# A minibinder against dihydrofolate reductase

A phenylalanine on one helix of dihydrofolate reductase from Pseudomonadota is the landmark of this site, and the starting minibinder gathers side chains from two helices around its ring. The structures and binding outcomes described here are computed, and however plausible, none has been measured.

Target: MSVAVAIIAAIAENGVIGDGNHIPWRLPGDFAHFKRMTMGKPLIMGRKTFESIGRPLPGRTNIVVTRQEGYQPDGVIVISSLEAAMEHAQEIARADRANEVMIGGGAEIYRQALPFADRMYLTQVMLEPQGDTYFPPIDFEQWKPGGEISVAAHPQDSAAFRVRVYRRNPLARR

Starting binder: MKPPSEMTDDELEAEIRRLAELIGNPDASLPDGIPPSQPRMYALVDELDEARRELARRRREAGR

That phenylalanine is the target's F31. The binder's first helix and the following loop meet the target around R26, while its second helix runs past F31 and I53 toward the charged K35, R55 and R60. Each variant is made from the best design so far, the incumbent, and compared with it. All changes are to binder residues.

## P35L and M41Y

The binder's loop residue P35 rests on target H22, and M41, in the second helix, lies against target R26 and F31. The variant comes out far behind in the prediction, with no reliable placement on the target. Tyrosine may be too bulky here, or the loop may miss proline's rigidity.

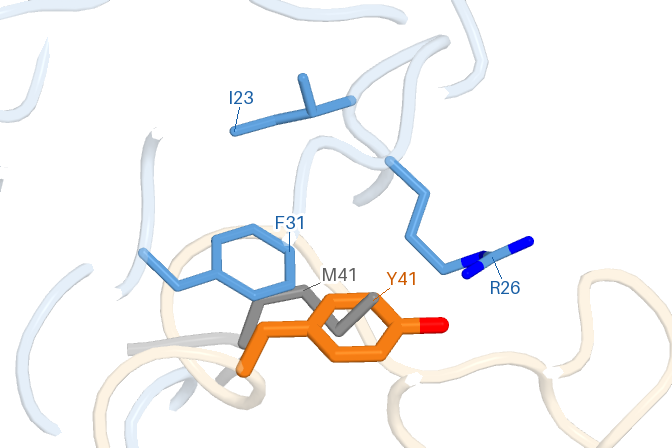
M41Y beside target I23, R26 and F31, with the old side chain gray, the new one orange and the target's residues blue. Throughout, dashed lines are the polar contacts of just the one model drawn; the discussion ignores those that don't recur across predictions.

## P36A and Q38Y

In the loop, P36 touches target R26 and shares a backbone hydrogen bond with target I23. Q38, early in the second helix, contacts target I23 and F31 and hydrogen-bonds to W25 and D30. The prediction puts this pair far behind, and the binding mode becomes uncertain. A rigid ring may not fit where glutamine does, and alanine could loosen the loop.

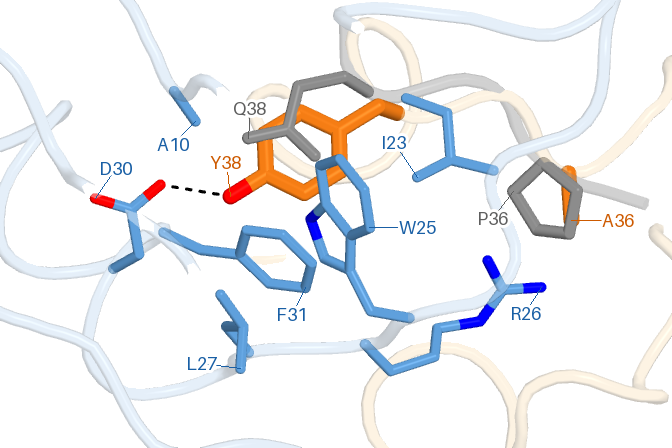
Q38Y and P36A near target I23, W25, R26, D30 and F31.

## L22H and R40E

L22, in the first helix, makes a backbone hydrogen bond to target R26, while R40, in the second, hydrogen-bonds to the backbone of target I53. This variant also falls far behind, with no dependable predicted complex. Glutamate cannot donate a hydrogen bond as arginine does, which may matter, though histidine could share the blame.

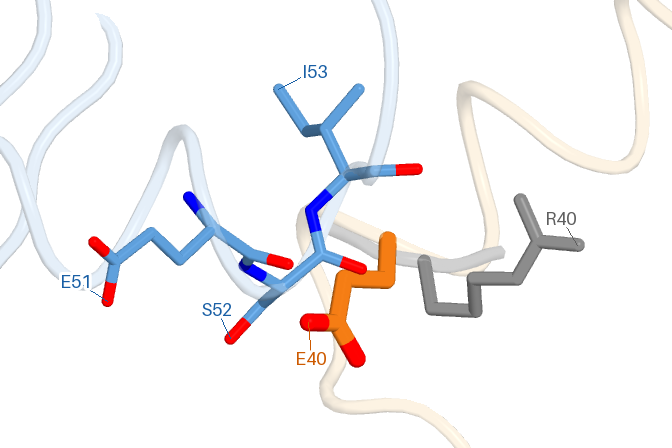
R40E, overlaid on the incumbent's pose, near target E51, S52 and I53.

## I23V and A28L

The binder's I23 sits on target P28 and F31 from the first helix, and the loop backbone at A28 hydrogen-bonds to target R26. Together the changes land far behind in the prediction. Both new residues keep those interactions, so the contacts do not explain the drop.

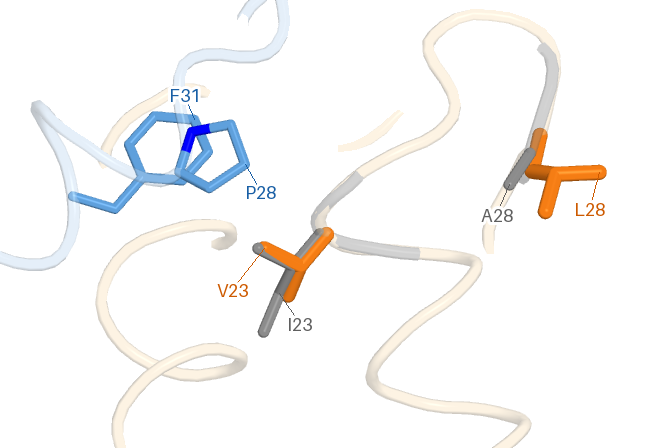
I23V and A28L with target P28 and F31.

## P39W and E47Y

Both positions lie in the second helix, where P39 nestles against target T49, S52 and I53, and E47 only grazes target R55. The variant comes out behind in the prediction. Tryptophan keeps T49 and I53 and reaches F34, G104 and G105, while tyrosine stays marginal to R55. Elsewhere, binder M1 gains contact with R55 and binder S37 with S52. The wider reach brings no net benefit, perhaps because proline suits the start of a helix better.

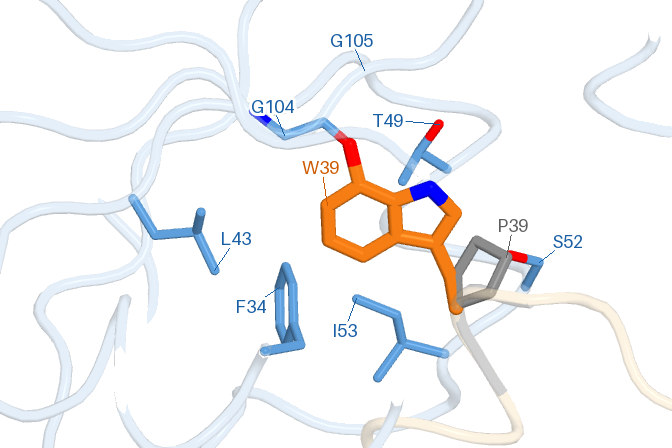
P39W among target F34, T49, S52, I53, G104 and G105.

## L22R and M41I

These changes replace L22, whose backbone bonds to target R26, and M41, which leans on target R26 and F31. In the prediction the variant trails far behind and finds no convincing position. The new arginine could repel R26, and isoleucine, branched close to the backbone, may fit the helix poorly.

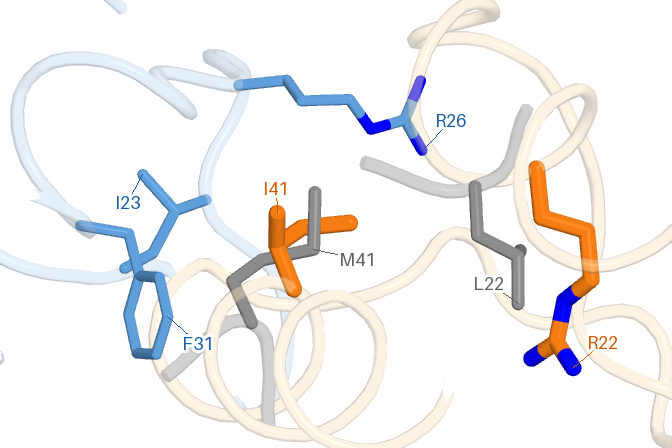
M41I and L22R near target I23, R26 and F31.

## Q38L and M41L

Q38 combines contact with target I23 and F31 with hydrogen bonds to W25 and D30, and M41 touches R26 and F31. The double leucine comes out ahead in the prediction and becomes the incumbent, so both changes carry forward. L38 gives up the hydrogen bonds but keeps the nonpolar contacts, and L41 adds target I23 to its neighbours. The pair plausibly forms a snugger hydrophobic surface across I23 and F31, though neither can be credited alone.

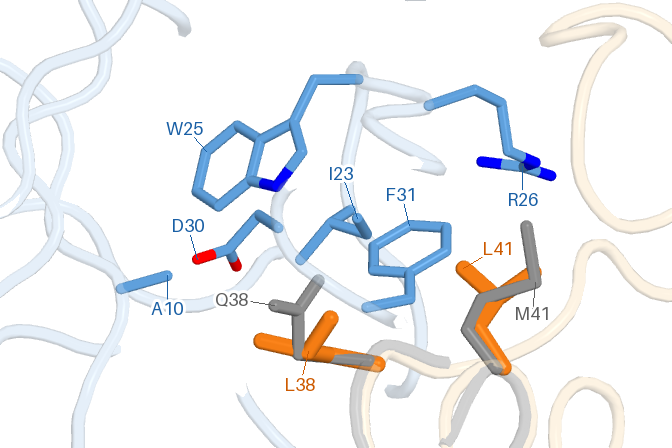
Q38L and M41L with target I23, W25, R26, D30 and F31.

## L38Y and E50P

L38 lies on target I23 and F31, and E50, farther along the second helix, forms a salt bridge with target R55. The result is far behind in the prediction, without a trustworthy docking. Tyrosine may again crowd position 38, but a mid-helix proline, which removes both the charge and a backbone hydrogen bond, is just as suspect.

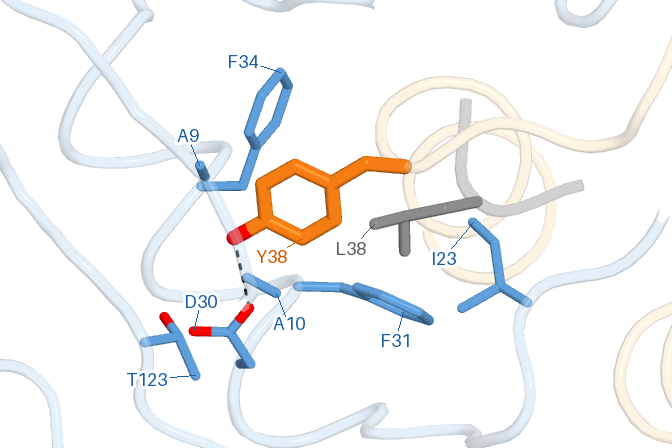
L38Y near target A10, I23, D30, F31 and F34.

## I23N and L38M

Binder I23 covers target P28 and F31, and L38 meets target I23 and F31. The prediction leaves this variant far behind. N23 keeps P28 but loses F31, while M38 retains leucine's partners and adds W25, and binder V45 picks up target K35. Trading nonpolar cover on F31 for a polar amide is the likelier cost, although methionine is not cleared.

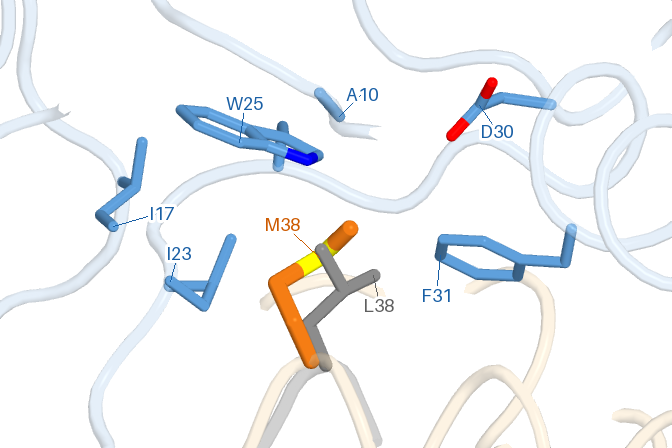
L38M among target I23, W25, D30 and F31.

## N25L and R53L

The loop's N25 only brushes target R26, and R53, in the second helix, sits near the similarly charged target K35. This one comes out behind in the prediction. L25 makes a backbone hydrogen bond to R26, L53 has no lasting target contact, and binder R40 slips off target S52. Relieving the apparent repulsion does not pay in this pairing, possibly because both leucines end up exposed.

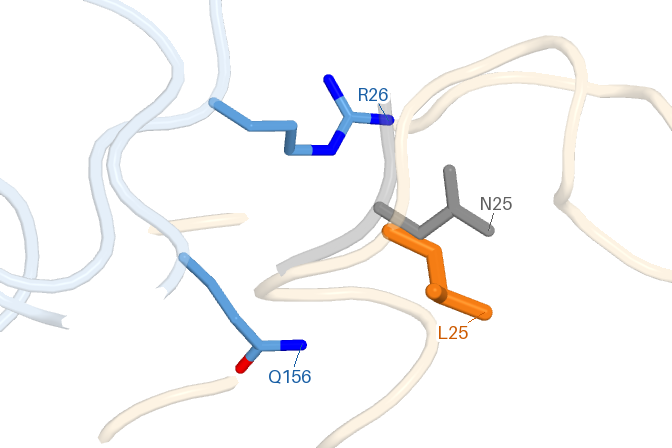
N25L near target R26 and Q156.

## I23D and P36Y

Binder I23 rests against target P28 and F31, and P36 against target R26. The variant finishes far behind in the prediction, its placement unresolved. Aspartate is a poor partner for nonpolar rings, and tyrosine may disturb a loop shaped by proline.

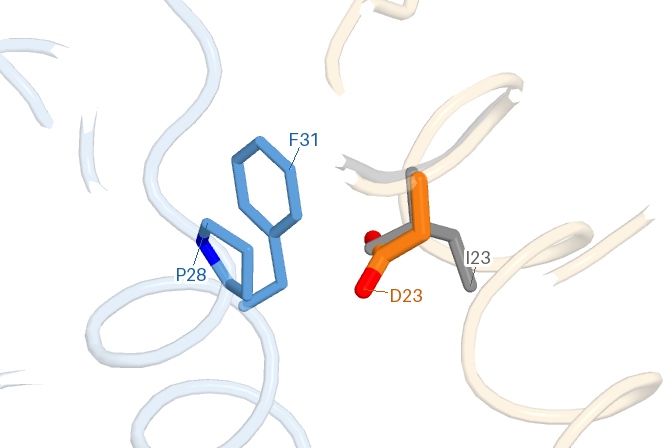
I23D, overlaid on the incumbent's pose, beside target P28 and F31.

## I23L and Y42K

Both original residues flank target F31, with binder I23 also touching P28 and Y42, in the second helix, also touching F34. The changes put the design far behind in the prediction, and no clear binding mode emerges. Lysine brings charge to an aromatic patch, a more obvious liability than leucine's altered shape, though the two are not separated.

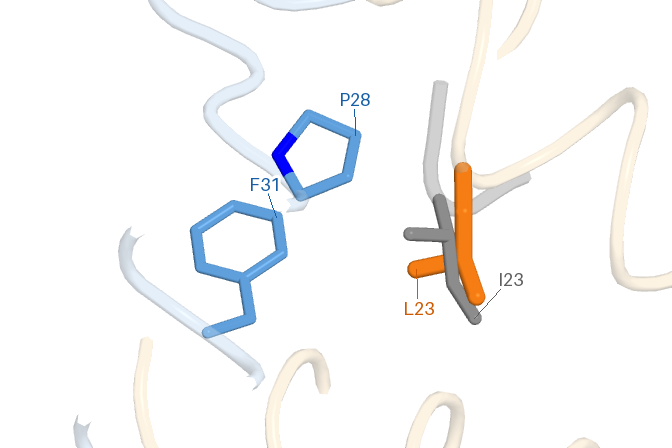
I23L, overlaid on the incumbent's pose, beside target P28 and F31.

## P35K and L44A

P35 touches target H22, while L44, in the second helix, has no consistent contact with the target. This variant comes out ahead in the prediction and takes over as incumbent, adding both changes to the earlier leucines. The binder's new K35 still lies on H22, and A44 stays clear of the target. Binder S37 gains a hydrogen bond to target S52 as P39 and R40 lose contact with it. A small resettling of the loop may be responsible, but it cannot be assigned to either change.

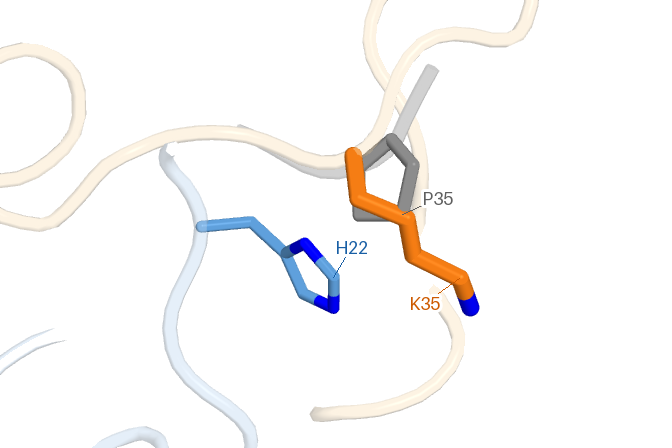
P35K beside target H22.

## P36M and S37N

P36 contacts target R26. Its loop neighbour S37 lies against target N21, pairs with it backbone to backbone, and hydrogen-bonds to target S52. The prediction drops the variant far behind and cannot place it with confidence. This turn may need proline's constraint, serine's small hydroxyl side chain, or both.

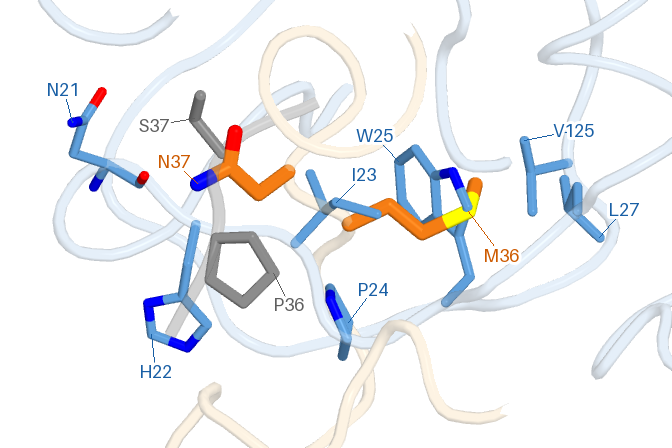
P36M and S37N, overlaid on the incumbent's pose, near target N21, H22, I23 and W25.

## L41D and E50Q

L41 fits against target I23, R26 and F31, and E50 pairs with target R55. The variant ends far behind in the prediction, lacking a credible bound arrangement. Aspartate would push a charge against largely nonpolar neighbours, while glutamine cannot keep the salt bridge.

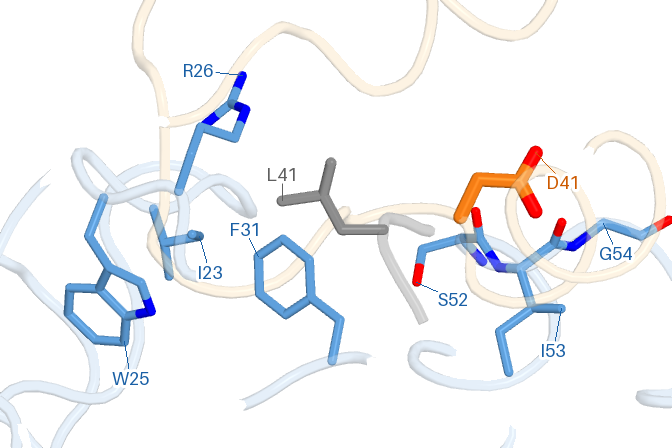
L41D, overlaid on the incumbent's pose, near target I23, R26 and F31.

## E47L and E50Q

In the incumbent, both glutamates form salt bridges with target R55, and E47 also lies against it. Neutralizing them leaves the design behind in the prediction. L47 merely skims R55, Q50 skims R55 and P58, and binder R40 trades its hydrogen bond to target I53 for simple contact. The lost charge pairing is the probable cost. Since E50Q here still allows a defined complex, L41D looks like the main problem in the previous variant.

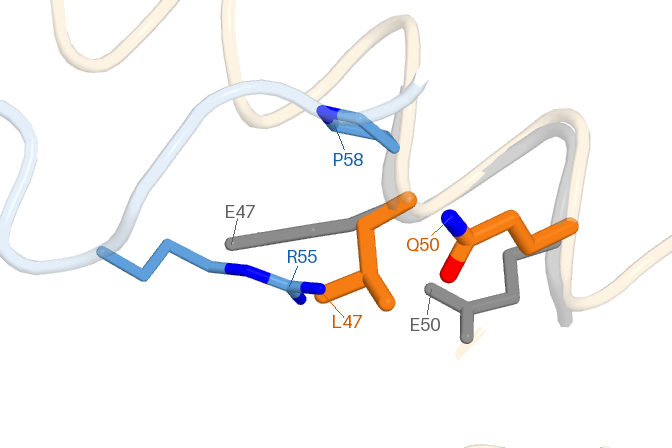
E50Q and E47L with target R55 and P58.

## The resulting design and what the target favors

The best design carries P35K, Q38L, M41L and L44A. It comes out far ahead of the start in the prediction, with a confidently modelled interface.

Final binder: MKPPSEMTDDELEAEIRRLAELIGNPDASLPDGIKPSLPRLYAAVDELDEARRELARRRREAGR

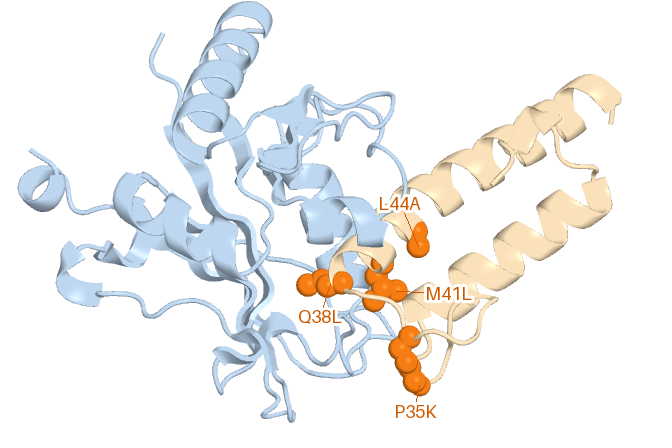
The whole final complex, with the target pale blue, the binder pale orange and the side chains that differ from the start as orange spheres.

The predictions favor a close-fitting hydrophobic cluster around target F31, supplied by binder I23, L38, L41, Y42 and V45. Leucines suit positions 38 and 41, where they also meet target I23. Isoleucine is the safest choice at binder position 23, since every variant replacing it falls far behind, and tyrosine at 42 spans target F31 and F34.

Around that cluster, the predictions favor keeping binder P36, S37 and P39 where the loop enters the second helix, along with R40's bond to target I53 and the backbone bonds to target R26. Binder positions 35 and 44 accept lysine and alanine together. The target's basic edge is best met with acids: binder D46 for K35 and R60, D49 for K35, and E47 and E50 for R55.

The modelled results argue against charged residues in the F31 cluster, tyrosine at 38 or 41, proline midway through the second helix, and neutralizing the partners of R55. Because every variant pairs two changes, these preferences for single positions remain inferences.